The site on this bacterial phosphoesterase posed a problem of mixed chemistry. A partner had to satisfy the backbone of an exposed strand and cover nonpolar side chains while also accommodating the arginines and lysines among them.

The target sequence was: MKSIGVLSDTHGYLDERIFDHFANCDEIWHAGDIGSVEIIGQLQAFKPTRIVYGNIDTPQVRALTHENLHFEVEGFRVWITHIGGAPPRYNPQVMPVLKSNTPDIFVCGHSHILRVIRDKALNNMLYINPGAAGREGFHKFRTLLRFNLHEGLISQMEAIELGKRGVVYND

The starting minibinder was: GINATIRKIYFKDEEGKNVLAVLIVLKQEVKGNLEPRIEQLVFNLDESGLTEEEIDKIIEERYQEMLKEFKEYVKEAKQ

Folding the sequences together gives this model.
């Protein structure tokens, strides 16, 4: 059994409550738009990590991460990439690969919109966007996902709301 | 059955504009082996031109569509 914490779109801000929410996770998946090298270091010091970069990430961040991650865990074939689109309209660069080599779990970010859905047209592939965990952008609904993987089964999936903390004005 | 939650969160964006985020979560009430279905809707209240009644209708229509799809998925998983 592996307990997974999934986040995305931190945009240079790593909320400290994430460490409490992911304390019992075995590994962390970050779906891109990390925003700083410092966040990579914080996550790697905390737990084993799988990190892709996003469209706002600097060359320094990109050099420490990957554009795409394909791996197997607990009987699941997983693909993590930042700009995946969403069913029924995936990213045109992603869609041919999804059709020819469909993963069991596809994880992306970018839109800042939390979504968990099975795509019937892609052999019931599990589509995941964890939403945005940072405080940048127009979405203030900040979220994480946490779940267990065990021998081809998913269990105890929870969407975690980090709540709203605005930028502190006047200092 | 199916447990359904719909949460509305009102806030202001960085430009001070009013936003509504709606989180819809569908999950089995009894421990099942299916993950929840989760959807988020976002409305810019100042720019959309939508009334509260029009927004509630959009939320209700999306919820009913999701519920139909999730019920079918739960039914298929029992077979």
């Amino acid at each position: 059994m592996k307990s997974i914490g999934v986040l995305s779109d931190t945009h240079g801000y790593l909320d400290e409550r994430i460490f409490d929410h992911f304390a019992n996770c075995d590994e962390i998946w970050h779906a891109g738009d990390i925003g700083s090298v410092e966040i990579i270091g914080q996550l790697q010091a905390f737990k084993p990590t799988r990190i892709v970069y996003g469209n706002i990430d600097t060359p320094q961040v990109r050099a420490l991460t990957h554009e795409n991650l394909h791996f197997e865990v607990e009987g699941f074939r997983v693909w993590i990439t930042h700009i995946g689109g969403a069913p029924p309209r995936y990213n045109p660069q992603v869609m041919p690969v999804l059709k020819s080599n469909t993963p069991d779990i596809f994880v992306c970010g970018h839109s800042h919109i939390l979504r968990v859905i099975r795509d019937k047209a892609l052999n019931n592939m599990l589509y995941i966007n964890p939403g945005a965990a940072g405080r940048e952008g127009f979405h203030k609904f900040r979220t994480l996902l946490r779940f267990n993987l065990h021998e081809g089964l998913i269990s105890q999936m929870e969407a975690i709301e980090l709540g709203k903390r605005g930028v502190v004005y006047n200092d | 059955g199916i447990n359904a939650t719909i949460r509305k969160i009102y806030f202001k964006d960085e430009e001070g504009k009013n936003v509504l985020a709606v989180l819809i979560v569908l999950k089995q009430e009894v421990k099942g082996n299916l993950e929840p279905r989760i959807e988020q809707l976002v409305f810019n209240l100042d720019e959309s031109g939508l009334t509260e009644e029009e927004i509630d209708k959009i939320i209700e229509e999306r919820y009913q569509e999701m519920l139909k799809e999730f019920k079918e998925y739960v039914k298929e998983a029992k077979q």

Nothing was measured in the laboratory, and every structure and outcome described here was a computed prediction. The binder had 79 residues, so all residues numbered above 100 belong to the target.

Initially, the binder's third strand lay against the target, with Ile38 and Gln40 making backbone hydrogen bonds to Val116 and Leu114, respectively. Its first two strands covered Phe141, and its helix reached Arg118 and Lys120. Each design was made from, and compared with, the best one so far, termed the baseline.

The first design changed arginine 37 to tyrosine and tyrosine 73 to phenylalanine. Arg37 had rested on the target's Ile117, close to Arg115, while Tyr73 had packed against and hydrogen-bonded to Arg118. Together the swaps greatly increased predicted affinity, and this design became the baseline. Tyr37 still touched Ile117, Phe73 met Arg118 and Asn124, and new hydrogen bonds joined Lys27 to the backbone of Met157, and Asn33 and Leu34 to that of Ile154. Relief of repulsion from Arg115 and better helix packing could each have contributed.

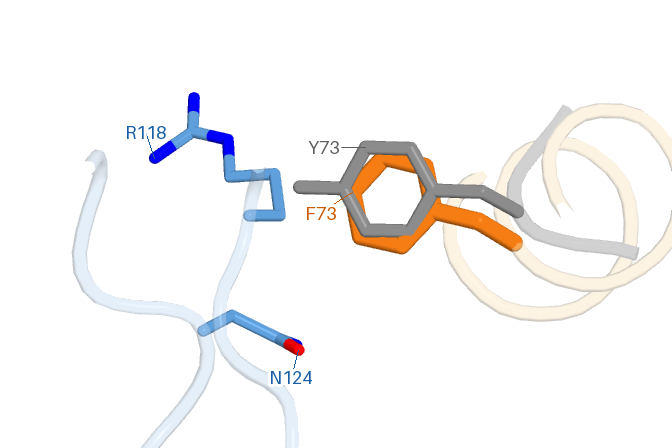
Tyrosine 73 to phenylalanine beside Arg118 and Asn124, with the old side chain gray, the new one orange and target residues blue. Each close-up shows one of several predicted models, with close polar atoms joined by dashes; the text goes by what most predictions agree on, which may be fewer bonds.

The second design changed glutamate 14 to aspartate and returned phenylalanine 73 to tyrosine. Glu14, in a loop, had touched Lys140, and Phe73 had lain against Arg118 and Asn124. The modelled interaction lost much of its strength. Asp14 formed a salt bridge with Lys140, and Tyr73 regained its hydrogen bond to Arg118 but left Asn124 as the binder shifted. The added polar contacts apparently failed to offset the altered fit.

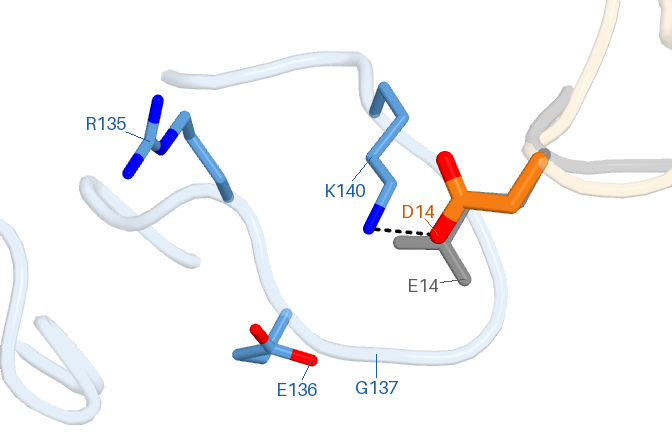
Glutamate 14 to aspartate, with the target's Arg135, Glu136 and Lys140.

Next came phenylalanine 11 to aspartate with asparagine 33 to glutamine. Phe11, on the first strand, had covered Lys140 and Phe141; Asn33, on the third, had touched Leu153 and bonded to the Ile154 backbone. The predicted change in binding was a large decrease. Asp11 retained only Phe141, and Gln33 only Leu153. Either the missing ring or the lost hydrogen bond could have been responsible.

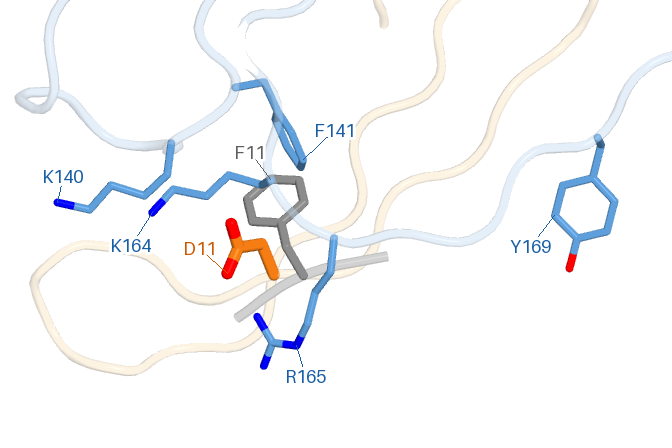
Phenylalanine 11 to aspartate, with the target's Lys140, Phe141 and Lys164.

Glutamate 14 to aspartate, at the loop contact with Lys140, was then made alone. The swap did not appreciably alter predicted affinity and was not retained. Asp14 kept the contact and added a salt bridge, perhaps worth little in competition with water. This result pointed to the tyrosine at position 73 as the liability in the second design.

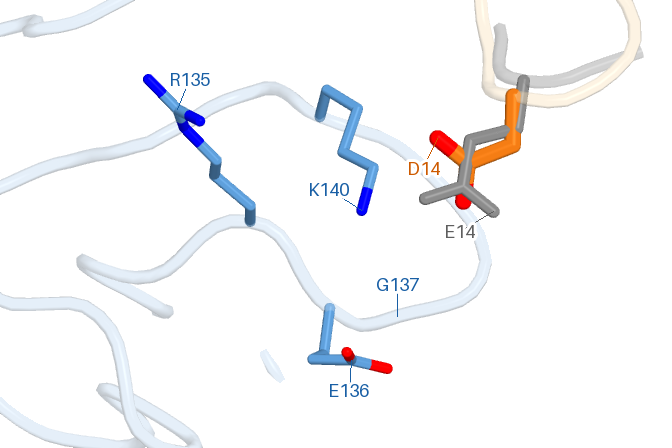
Glutamate 14 to aspartate near the target's Arg135, Gly137 and Lys140.

The fifth design paired glutamate 14 to aspartate with glutamate 39 to glutamine. Glu14 had touched Lys140, and Glu39, on the third strand, had formed a salt bridge with Arg115. The computed interaction kept roughly the strength of the baseline, which stayed in place. Asp14 again paired with Lys140, whereas Gln39 only grazed Leu114 and Arg115, suggesting that the bridge to Arg115 was dispensable here.

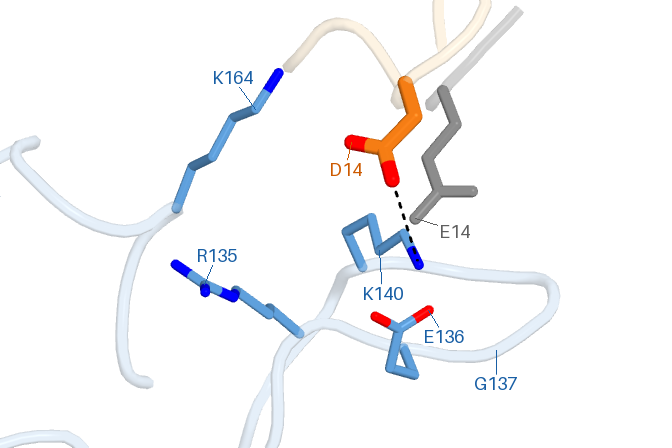
Glutamate 14 to aspartate, with the target's Arg135, Lys140 and Lys164.

Proline 36 to valine altered a third-strand residue nestled among Val116, Leu126 and Met157. Essentially no change in binding was predicted, and proline was kept. Val36 touched only Met157, while Tyr37 gained contact with Arg118. Another small nonpolar residue thus seemed adequate for this hydrophobic patch.

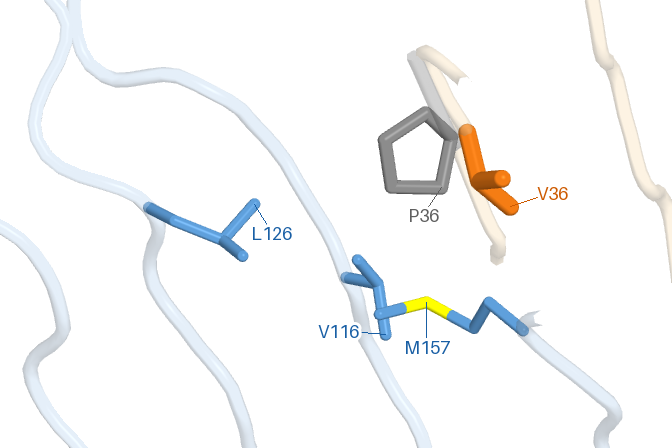
Proline 36 to valine, with the target's Val116, Leu126 and Met157.

The seventh design changed isoleucine 9 to tryptophan on the first strand, where Ile9 had contacted Phe141 and Glu161. The swap increased predicted affinity and was carried into a new baseline. Trp9 preserved both contacts and added a hydrogen bond to Glu161. The indole probably suited these unlike neighbours because it offered a broad face to the phenyl ring and an NH donor to the glutamate.

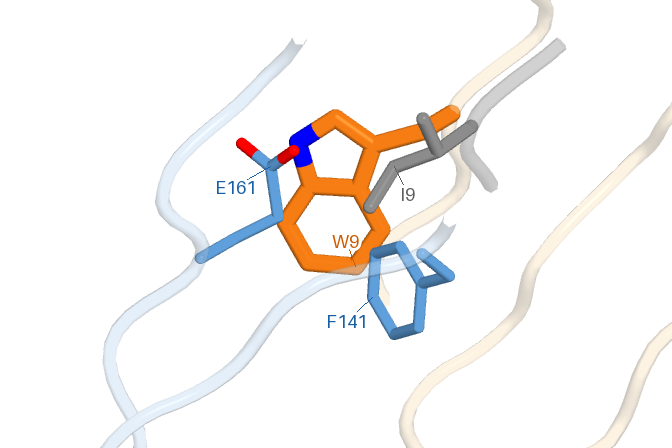
Isoleucine 9 to tryptophan, with the target's Phe141 and Glu161.

Phenylalanine 73 to valine followed, at the helix contact with Arg118 and Asn124. The modelled interaction was far weaker than that of the baseline. Val73 made no lasting contact with the target, the binder shifted, and Lys27 and Asn33 lost their hydrogen bonds to the target backbone. Valine was presumably too short to span the gap that the ring had filled.

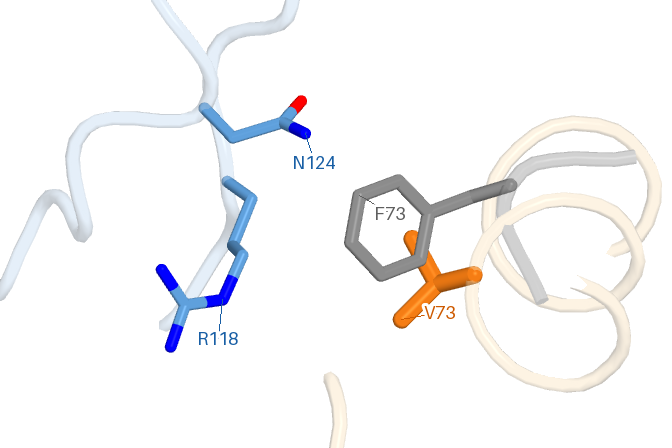
Phenylalanine 73 to valine, with the target's Arg118 and Asn124.

The ninth design combined glutamate 14 to glutamine with tyrosine 37 to leucine. In this baseline Glu14 formed a salt bridge with Lys140, and Tyr37 lay on Ile117. The predicted effect on binding was a large decrease. The binder could not be placed reliably, so no contacts were available to explain the result or to distinguish loss of the charge from loss of the ring.

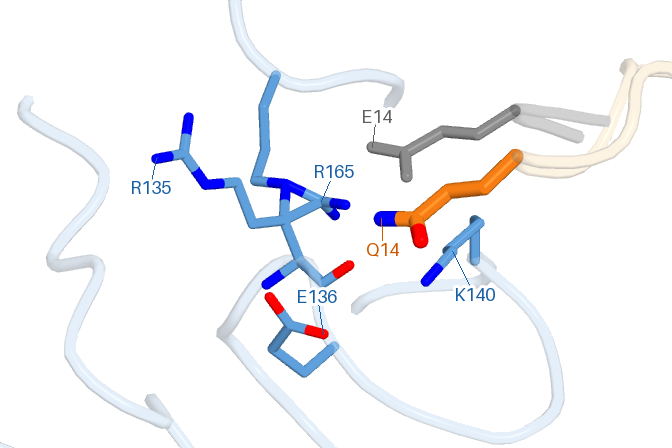
Glutamate 14 to glutamine, with the variant superimposed on the earlier design's pose near the target's Arg135, Lys140 and Arg165.

Proline 36 to glutamate revisited the position facing Val116, Leu126 and Met157. This swap sharply decreased predicted affinity. Glu36 touched only Met157, and Lys27 lost its links to Met157 and Glu158. Because valine had given up the same packing at position 36 without penalty, the likelier cost was placing a charge against a nonpolar surface.

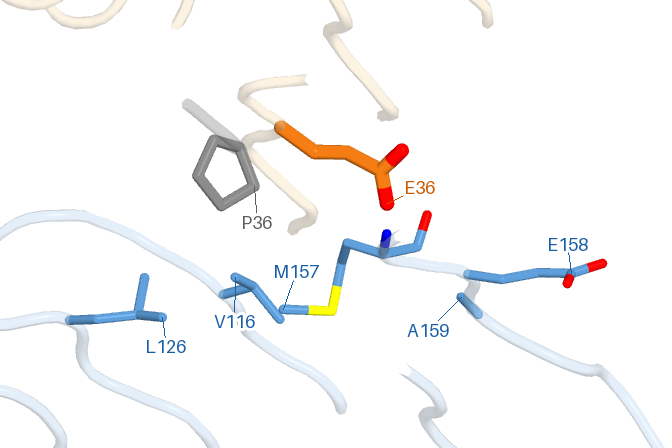
Proline 36 to glutamate, with the target's Val116, Leu126, Met157 and Glu158.

The next design changed asparagine 33 to aspartate and tyrosine 37 to phenylalanine. Asn33 had engaged Leu153 and the Ile154 backbone, and Tyr37 had covered Ile117. The computed interaction lost a great deal of strength. In a shifted pose, Asp33 merely brushed Ile154 and Ser155, while Phe37 contacted Ile117 and Arg118. Aspartate's lack of a side-chain donor offered a plausible explanation, although removal of the tyrosine hydroxyl could also have mattered.

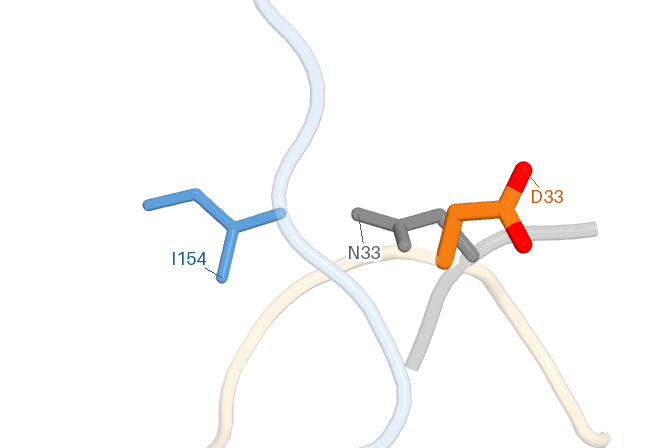
Asparagine 33 to aspartate beside the target's Ile154, with the old binder superimposed on the new pose.

Glutamine 40 to glutamate concerned a residue that packed against Ile113, Leu114 and Phe141 and hydrogen-bonded to the Leu114 backbone. The expected change in binding was a steep decline. Glu40 kept its hydrogen bonding in the model but no longer packed against Leu114, while Trp9 parted from Glu161 and Phe11 from Phe141. A carboxylate was probably costly to strip of water in such nonpolar surroundings.

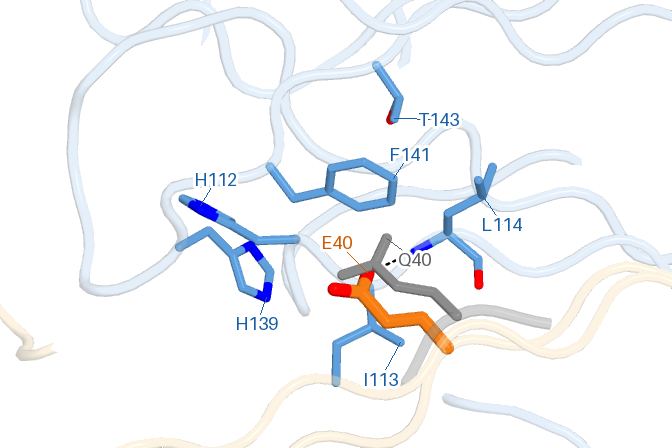
Glutamine 40 to glutamate, with the target's Ile113, Leu114 and Phe141.

The thirteenth design changed glutamate 76 to glutamine, where the helix had formed a salt bridge with Lys120. The swap left predicted affinity about the same and was not adopted. Gln76 scarcely reached Lys120, which suggested that this ion pair had contributed little.

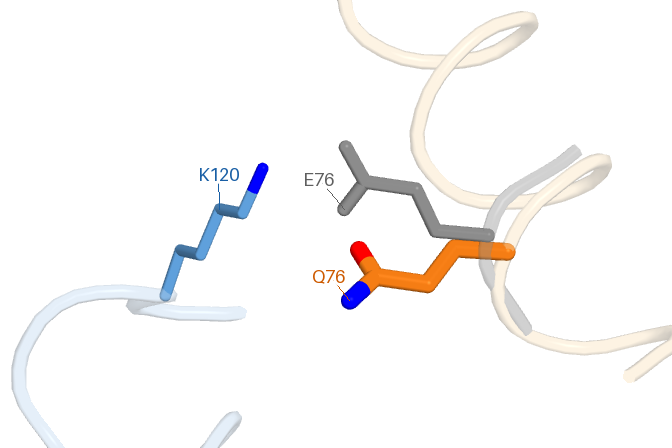
Glutamate 76 to glutamine, with the target's Lys120.

Leucine 34 to tryptophan was then combined with glutamate 76 to arginine. Leu34, on the third strand, had shared a backbone hydrogen bond with Ile154 and touched Ser155 and Met157; Glu76 had paired with Lys120. The modelled interaction fell far below the baseline in strength. Trp34 lost the backbone bond and made only glancing contact, while Arg76 bonded to Asn124 but sat beside the positive Lys120. Excess bulk, charge repulsion or both may have been at work.

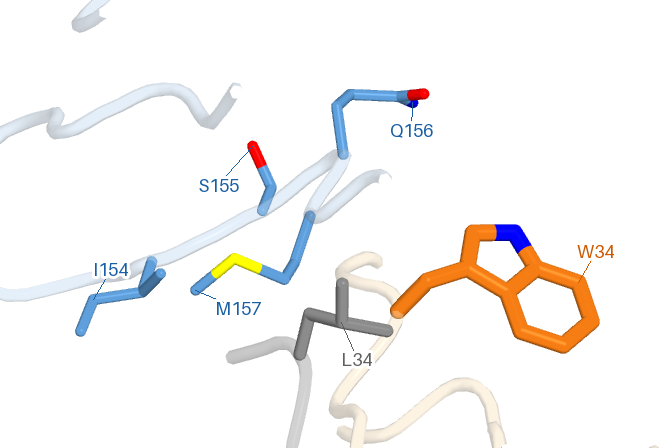
Leucine 34 to tryptophan, with target residues Ile154 through Met157.

Phenylalanine 11 to tyrosine added a hydroxyl to the ring lying on Lys140 and Phe141. The predicted result was a large loss of binding. Tyr11 contacted His139 and Lys140 but left Phe141, the binder moved, and Trp9 and Lys27 lost their hydrogen bonds. Accommodating the hydroxyl seemed to draw the ring away from its aromatic partner.

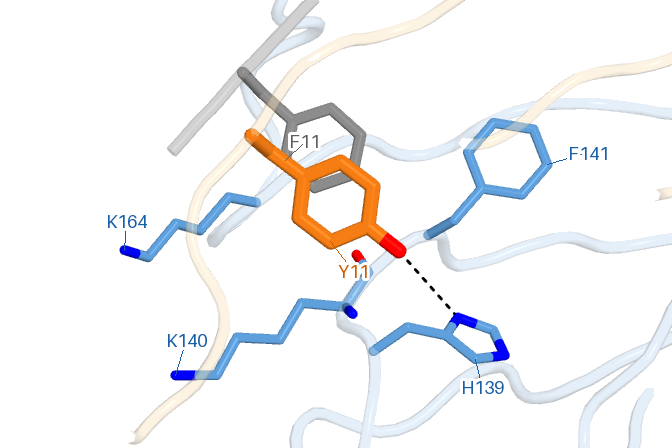
Phenylalanine 11 to tyrosine, with the target's His139, Lys140 and Phe141.

The sixteenth design changed isoleucine 38 to leucine. Ile38 had packed against Leu114 and Val116 while pairing with the Val116 backbone. The swap greatly reduced predicted affinity. No dependable arrangement of the complex emerged, so contacts could not supply a reason. One possibility was that isoleucine's branching next to the backbone, which favours strands, gave a shape that its isomer could not reproduce.

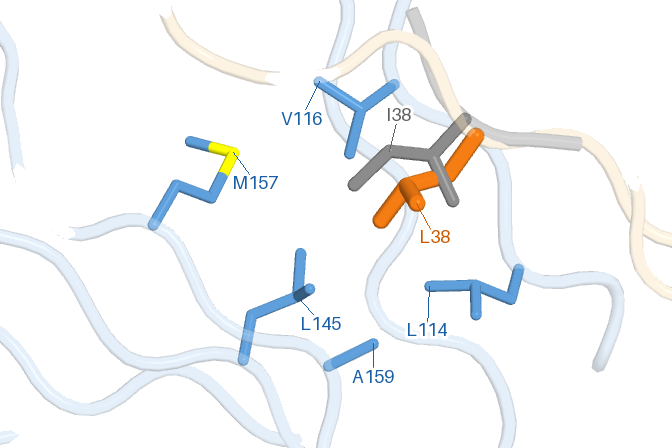
Isoleucine 38 to leucine, with the target's Leu114, Val116 and Leu145.

Phenylalanine 11 to methionine came together with asparagine 33 to leucine. Phe11 had met Lys140 and Phe141, and Asn33 had met Leu153 and the Ile154 backbone. The computed interaction was much weaker than the baseline's. Met11 kept both partners, but Leu33 lost the hydrogen bond and only skimmed Ile154 and Ser155. This fitted a preference for asparagine at position 33, without clearing the methionine of blame.

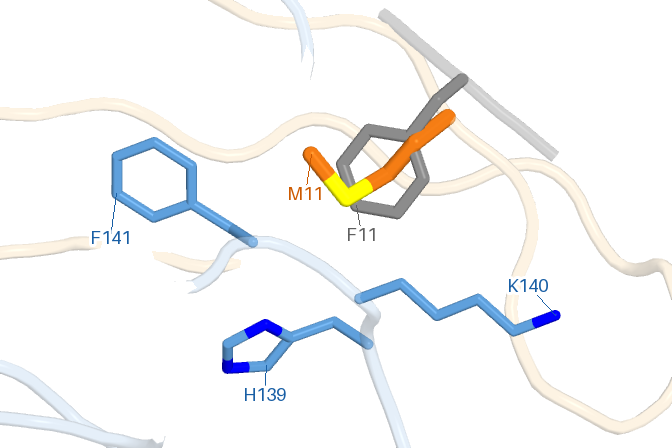
Phenylalanine 11 to methionine near the target's His139, Lys140 and Phe141, with the old binder superimposed on the new pose.

Another design changed proline 36 to arginine and phenylalanine 73 to histidine. Pro36 had faced Val116, Leu126 and Met157, and Phe73 had touched Arg118 and Asn124. The predicted change in binding was a large decrease. The binder's placement was too uncertain to interpret, although both swaps put polar groups where nonpolar ones had fared better.

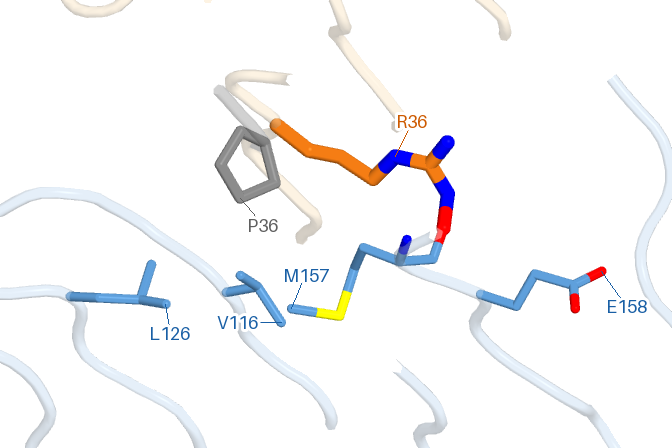
Proline 36 to arginine, with the target's Val116, Leu126 and Met157.

The best design overall was the seventh, which carried isoleucine 9 to tryptophan, arginine 37 to tyrosine and tyrosine 73 to phenylalanine. Its interface was modelled with confidence, and its predicted binding was far better than that of the starting design.

Its sequence was: GINATIRKWYFKDEEGKNVLAVLIVLKQEVKGNLEPYIEQLVFNLDESGLTEEEIDKIIEERYQEMLKEFKEFVKEAKQ

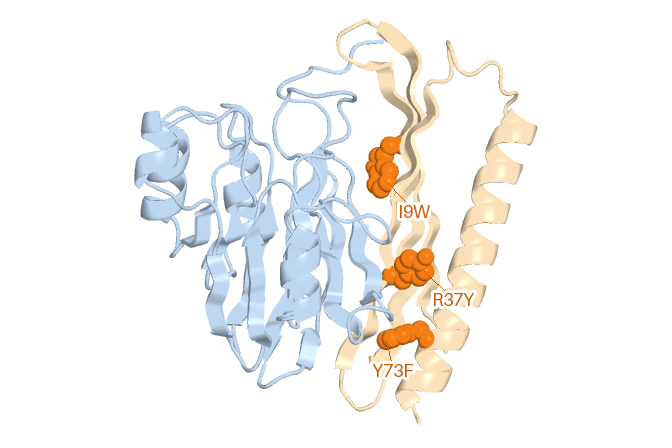
The whole final complex, with the target pale blue, the binder pale orange and side chains that differ from the start as orange spheres.

Taken together, the predictions favoured a binder strand paired with the target backbone at Leu114, Val116 and Ile154. Along it, they preferred isoleucine over leucine at position 38, neutral glutamine over glutamate at 40, and a small nonpolar residue, proline or valine, at 36. Asn33, Leu34 and Tyr37 also appeared worth keeping, although these positions were only ever changed alongside others. Around that strand, the predictions favoured aromatic side chains: tryptophan at 9 against Phe141 and Glu161, phenylalanine at 11 against Lys140 and Phe141, and phenylalanine at 73 against Arg118 and Asn124.

The modelled liabilities were charge at 36 or 40, a hydroxyl on the ring at 11 or 73, and a short side chain at 73. Gaining a salt bridge at 14 or giving one up at 39 or 76 made little difference. Despite the site's many charges, predicted binding appeared to depend chiefly on backbone pairing and closely fitted nonpolar and aromatic side chains.